The target is endoribonuclease YbeY from Asticcacaulis.

Target sequence: MESPVLVDIEVEHEDWLDVLPEAPHLIQTAIEATFAHLETSQQADIVVLLTDDAEMKDLNKQYRQKNAPTNVLSFPAPKIAGVTDIAHLGDMALGLETCVREAKEQNKTLANHVTHLSIHGALHLLGYDHMVETEAQEMEDLERDVLKSLNIADPYLTDET

Starting minibinder sequence: QAPPDEDLTIEQRKEYQEARLKVIGRLLREYDPEGYEEVKRLIDKVSDEESVELVNAARLRARARALEAKREREAQ

In silico complex, binder last:
Amino acid sequence: MESPVLVDIEVEHEDWLDVLPEAPHLIQTAIEATFAHLETSQQADIVVLLTDDAEMKDLNKQYRQKNAPTNVLSFPAPKIAGVTDIAHLGDMALGLETCVREAKEQNKTLANHVTHLSIHGALHLLGYDHMVETEAQEMEDLERDVLKSLNIADPYLTDET
Amino acid sequence: QAPPDEDLTIEQRKEYQEARLKVIGRLLREYDPEGYEEVKRLIDKVSDEESVELVNAARLRARARALEAKREREAQ
Repeated sequence: MESPVLVDIEVEHEDWLDVLPEAPHLIQTAIEATFAHLETSQQADIVVLLTDDAEMKDLNKQYRQKNAPTNVLSFPAPKIAGVTDIAHLGDMALGLETCVREAKEQNKTLANHVTHLSIHGALHLLGYDHMVETEAQEMEDLERDVLKSLNIADPYLTDET
Repeated sequence: QAPPDEDLTIEQRKEYQEARLKVIGRLLREYDPEGYEEVKRLIDKVSDEESVELVNAARLRARARALEAKREREAQ
């Protein structure tokens, strides 16, 4: 295995596999493609929790103080000084019901929406943010590039019409 | 006049570590169940800084054991 990132998919909410049985593969591929696009050689591991809106609401309330579900949450880890070659960058969680609703509302396949959210979450773990306009544009540009490498249409093109 | 206290980042706060523990809980329960229970018991009793080290150490232990289990399956 030559990919620098190890992805561990934890299916907590089994309906994920009924609704999108390819989700573990799509998510792993999205994260690996993000790392490959950035050409990072730093090894890392990431747990991706596939859960439901109830758990996402609890997580969102607990650390963002928002009492609402959301589609993806990223949990960057603090760096540990003196620990070298294997860095725990952090972990992610995705909520099924919100992802399904958003894909429908935005006229996207669930597969493509989940792939995009996984790239988004991985970029957060890699230290990208959107606190200022230039950072937000850089992050969106990276998302477009990674999606294009996976043959997924630019999700932002529909805003031009 | 006292200088302002340093504020902890969101990633350094105990509430964040508790949320992380939920996200990685199955990994910990599977590969370090006694350690998982110890972390759950201690997390409310330690400082914010100690909670960071506690959860990070548990995450690293579980990862090491998961990788060893993977090597054992592949070496059959």

All structures and outcomes here come from computer prediction, and nothing has been measured in a laboratory.

Q: In the starting binder, E18 in helix 1 hydrogen-bonds to the target's Q62, while K45 in helix 2 makes no lasting target contact. Should I expect E18Q+K45E to boost binding?

A: Yes, a boost is predicted, and this design becomes the template, the base for further substitutions. Q18 only grazes Q62, E45 stays off the target, and the binder's I10 and E11 lose their packing. The contacts do not explain the gain, and neither substitution can be credited alone.

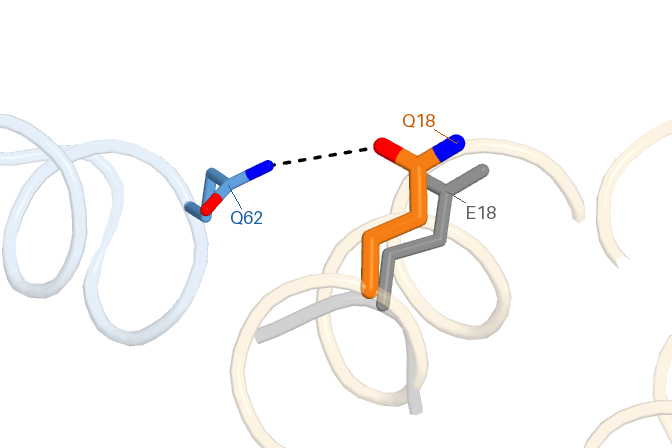
E18Q beside the target's Q62, with the old side chain gray, the new one orange and target residues blue. Here and below, any dashes link polar atoms that lie close in one sampled model; the discussion ignores those that don't recur across predictions.

Q: The binder's L27 lightly touches the target's D8, E10 and V47. How does L27E rate for binding?

A: Very harmful, most likely, so the template stays. E27 puts a negative charge near D8, and repulsion from this acidic strand probably outweighs the hydrogen bonds that the binder's R20 gains.

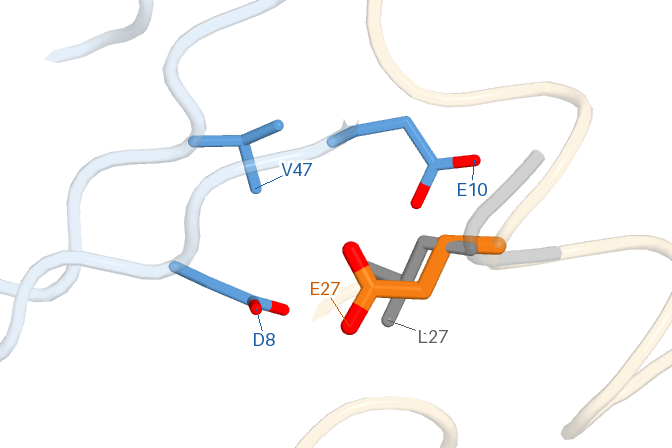
L27E with the target's D8, E10 and V47.

Q: The binder's R26 hydrogen-bonds to the backbone of the target's V11. Any binding penalty from R26V?

A: Yes, a penalty is predicted. V26 rests against the target's E10 but has no side-chain donor to replace the hydrogen bond. Losing a positive charge beside acidic residues may also matter.

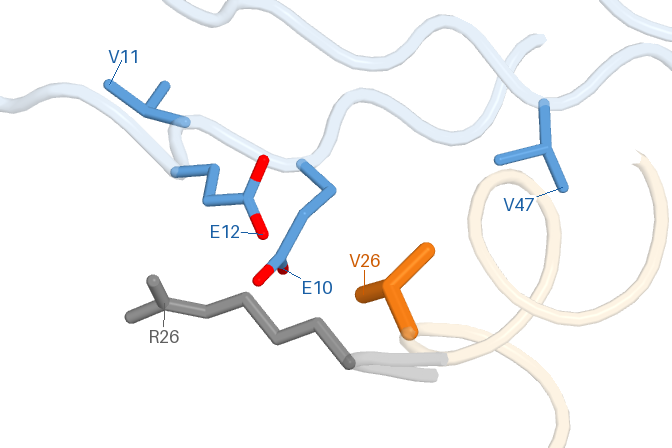
R26V with the target's E10, V11, E12 and V47.

Q: In binder helix 3, V52 packs against the target's P78, and E53 brushes I80. Does V52L+E53L leave binding intact?

A: No, it is predicted to impair binding. The leucines meet P78 and I80, respectively, but the binder's R20 loses its packing with P78. Extra hydrophobic contact is apparently not enough, though the responsible substitution is unknown.

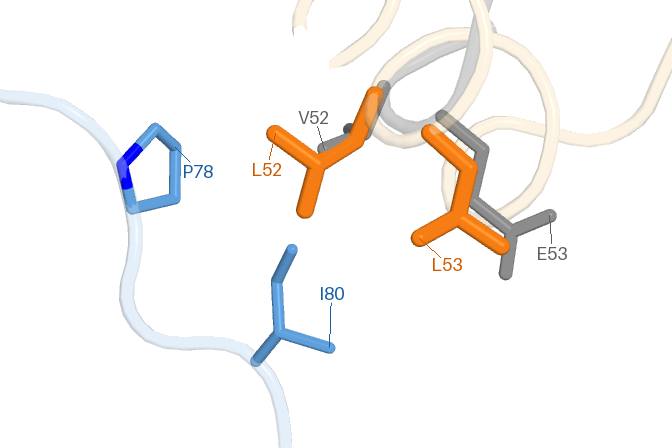
V52L+E53L with the target's P78 and I80.

Q: The binder's A19 sits against the target's Q62 and F75. Is A19K harmful or helpful to the complex?

A: Severely harmful, in the prediction. The binder can no longer be placed with confidence, so its contacts cannot be read. A long, charged lysine probably does not fit where a methyl group lets helix 1 lie close to the target.

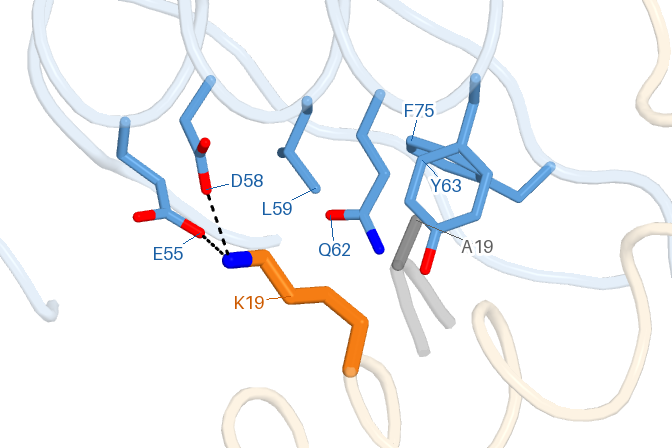
A19K with the target's E55, D58, L59, Q62, Y63 and F75.

Q: The binder's E15 grazes the target's Q62, and V52 rests on P78. Should I expect E15L+V52T to boost binding?

A: No, expect a decline. Both new residues keep similar contacts, but the binder's A19 loses its packing with Q62, and K22 its hydrogen bond to it. That loosening may explain the result, although the substitutions cannot be separated.

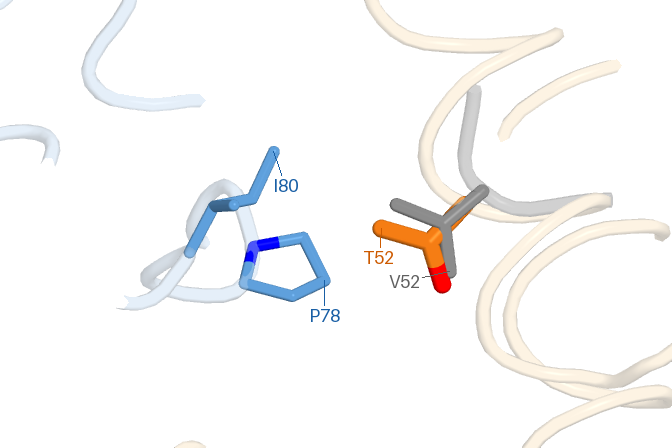
V52T with the target's P78 and I80.

Q: The binder's I24 packs against the target's V47. How does I24F rate for binding?

A: Harmful, most likely. The ring reaches the target's V47, L49, F75 and D91, but the binder shifts, and its K22 lets go of L59 and Q62. The larger side chain seems to gain contacts at the cost of the helix's fit.

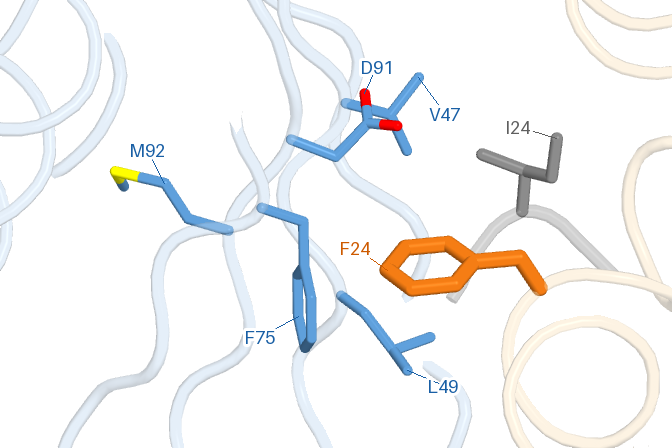
I24F with the target's V47, L49, F75, D91 and M92.

Q: The binder's Q12 just reaches the target's Q65, and A19 lies against Q62 and F75. Any binding penalty from Q12L+A19N?

A: Yes, a large predicted penalty, with no reliable binding position. Given the A19K result, crowding at position 19 is a reasonable suspicion, but Q12L may contribute.

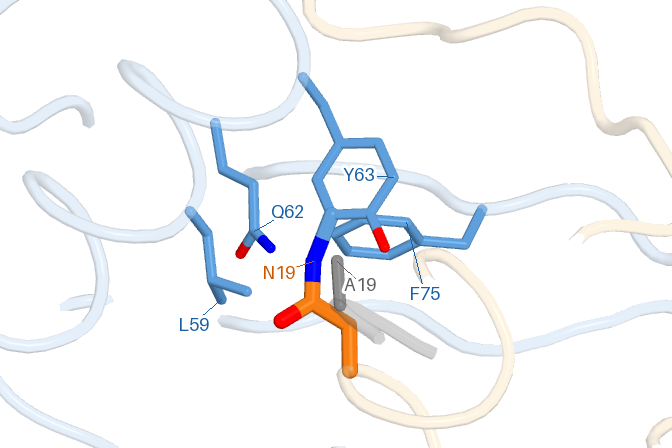
A19N with the target's L59, Q62, Y63 and F75.

Q: The binder's V23 nestles against the target's L59 and F75. Does V23Q leave binding intact?

A: No, it is predicted to impair binding badly, and the binder's placement becomes uncertain. Glutamine would push a longer, polar side chain into a hydrophobic patch, probably burying its amide without suitable partners.

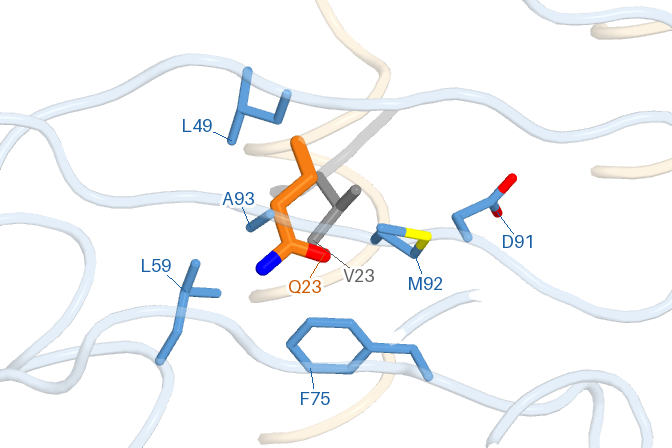
V23Q, laid onto the earlier design's pose, with the target's L49, L59, F75, D91, M92 and A93.

Q: In binder helix 3, N56 makes glancing contact with the target's P78, I80 and H88. Is N56M harmful or helpful to the complex?

A: Helpful, by prediction, and this design becomes the template. M56 packs against P78 and I80, whose nonpolar surfaces probably suit flexible methionine better than asparagine. The binder's R20 and V52 give up packing with P78, while R20 gains a hydrogen bond to the target's P76 backbone.

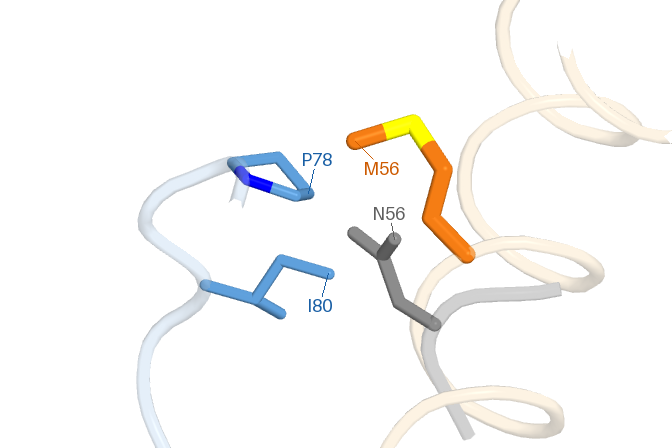
N56M, with the old binder laid onto the new pose, beside the target's P78 and I80.

Q: In the binder's N-terminal loop, A2 skims the target's Y63. Should I expect A2S to boost binding?

A: No, expect little change, and the template stays. S2 and the neighbouring P3 settle against Y63, while the binder's E15 loses its packing with Q62. These small rearrangements may cancel out.

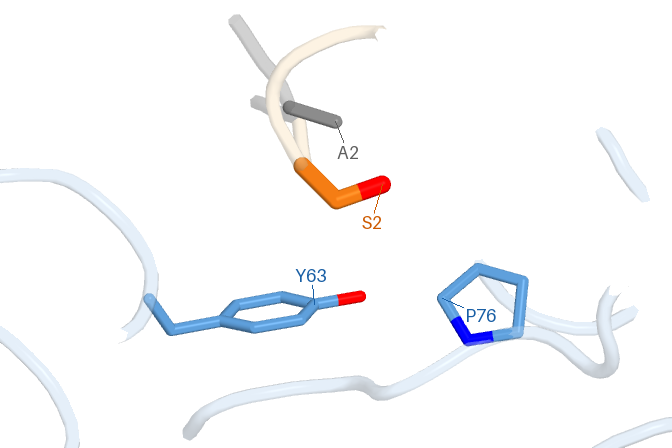
A2S with the target's Y63 and P76.

Q: The binder's Y16 packs against the target's Y63 and hydrogen-bonds to its backbone. How does Y16R rate for binding?

A: Beneficial, most likely, and this design becomes the template. R16 preserves both interactions, as arginine offers a long stem for packing and a hydrogen-bond donor at its tip. The binder's A2 now packs against Y63 and R64, and R20 against Y63, so the gain may come from a closer fit around that tyrosine.

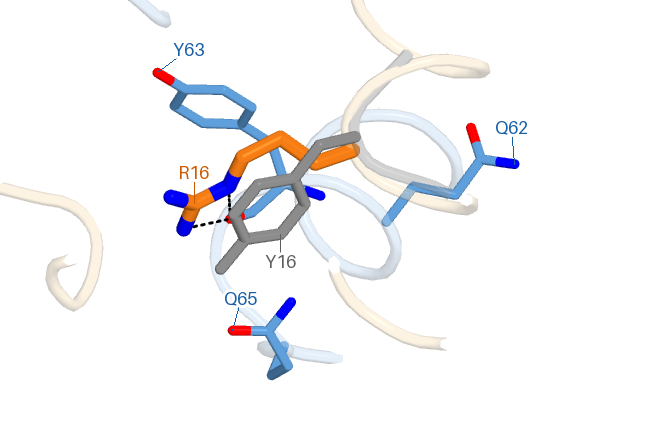
Y16R with the target's Q62, Y63 and Q65.

Q: The binder's A19 now lightly touches the target's L59, Q62, Y63 and F75, while K22 packs against L59 and hydrogen-bonds to Q62. Any binding penalty from A19E+K22E?

A: Yes, a heavy penalty is predicted. K22's interactions vanish, as does the hydrogen bond from the binder's Q18 to Q62. E19 comes near the target's D58 and E22 near E55, so charge repulsion and crowding are both plausible, without either substitution being singled out.

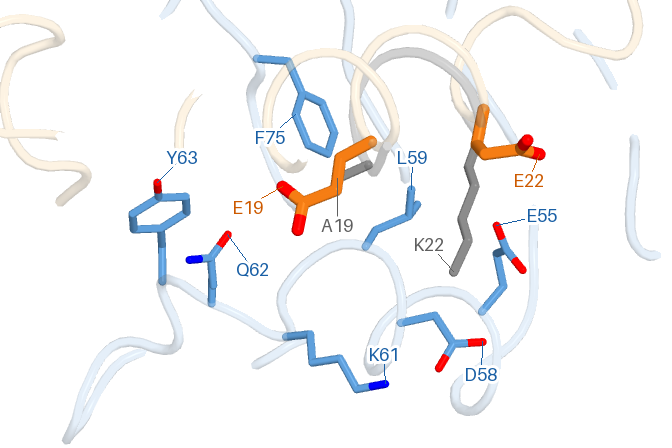
A19E+K22E with the target's E55, D58, L59, K61, Q62, Y63 and F75.

Q: The binder's Q12 grazes the target's Q62 and Q65. Does Q12E leave binding intact?

A: Yes, predicted binding is essentially untouched, and the template stays. E12 makes the same faint contacts, suggesting that this position is peripheral enough to tolerate a charge.

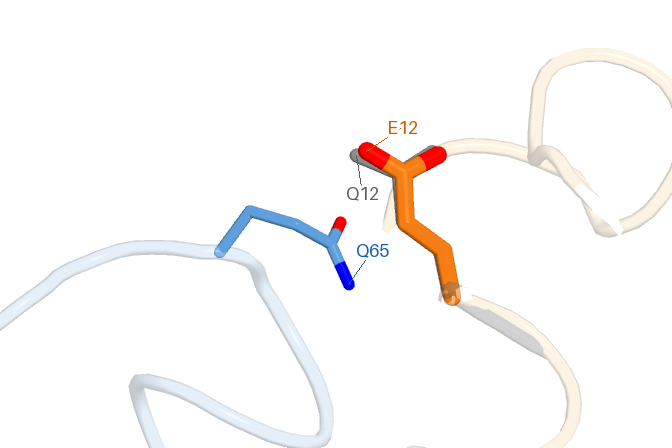
Q12E with the target's Q65.

Q: The binder's Q1 rests on the target's M131. Is Q1E harmful or helpful to the complex?

A: Neither; it is predicted to be roughly neutral and is not kept. E1 trades M131 for packing and a salt bridge with the target's R64. An ion pair at a presumably mobile, exposed chain end may be worth little.

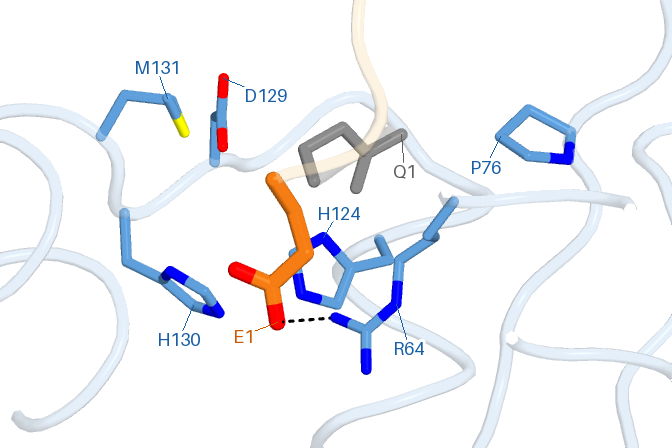
Q1E with the target's R64, P76, H124, D129, H130 and M131.

Q: The binder's R20 packs against the target's Y63 and F75, and hydrogen-bonds to Y63 and the P76 backbone. Should I expect R20S to boost binding?

A: No, expect about the same, so the template stays. S20 keeps only faint contact with Y63 and F75, but the binder's A19 now packs against Q62 and Y63, and P3 against R64. This may compensate, so a well-connected residue can still be replaceable.

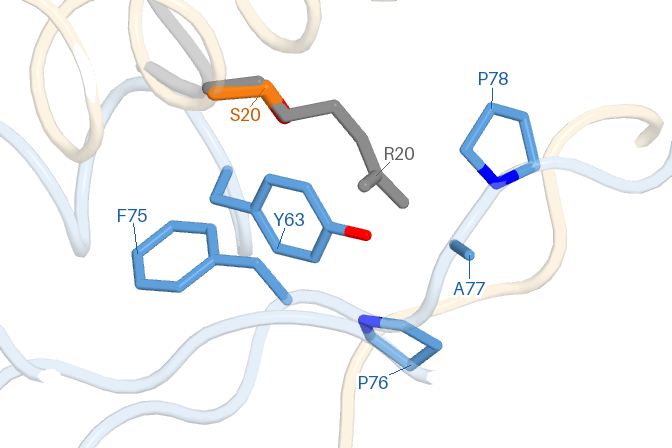
R20S with the target's Y63, F75, P76, A77 and P78.

The best design carries Y16R+E18Q+K45E+N56M. It is predicted to bind far better than the start, with a confidently modelled interface.

Final sequence: QAPPDEDLTIEQRKERQQARLKVIGRLLREYDPEGYEEVKRLIDEVSDEESVELVMAARLRARARALEAKREREAQ

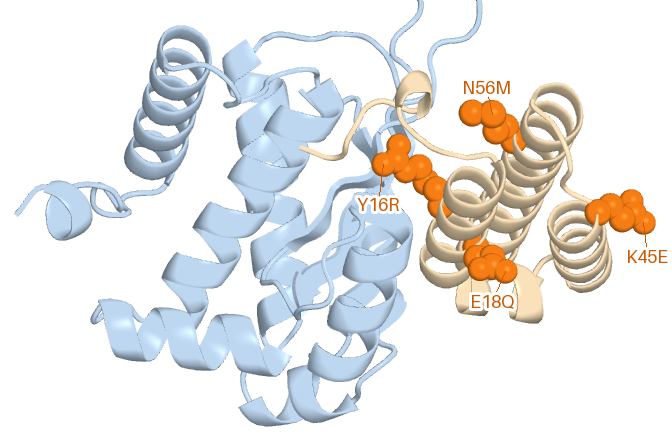
The final complex, with the target pale blue, the binder pale orange and side chains that differ from the start as orange spheres.

The predictions favor a binder whose helix 1 lies close against the target's L59, Q62, Y63 and F75. That means a tiny residue at binder position 19, a compact hydrophobic one at 23, and isoleucine rather than phenylalanine at 24, against the target's V47. Around these, they favor the binder's R16 at Y63, R26 at the V11 backbone and leucine at 27. K22, reaching L59 and Q62, also looks worth keeping.

In helix 3, the predictions favor methionine at 56 against the target's P78. The final model also places the binder's L60 against I80 and H88, and L67 against D8, D45 and V47. The binder's R63, K70 and R71 form salt bridges with the target's D91, D8 and E10, and D45, respectively, though none of these helix 3 supporting positions was varied.

Binder positions 1, 2, 12 and 20 tolerate S, E or similar changes only as far as tested: Q1E, A2S, Q12E and R20S. The predictions argue against bulk at 19 or 24, a polar side chain at 23, and negative charge facing the target's D8 or, less certainly, E55 and D58.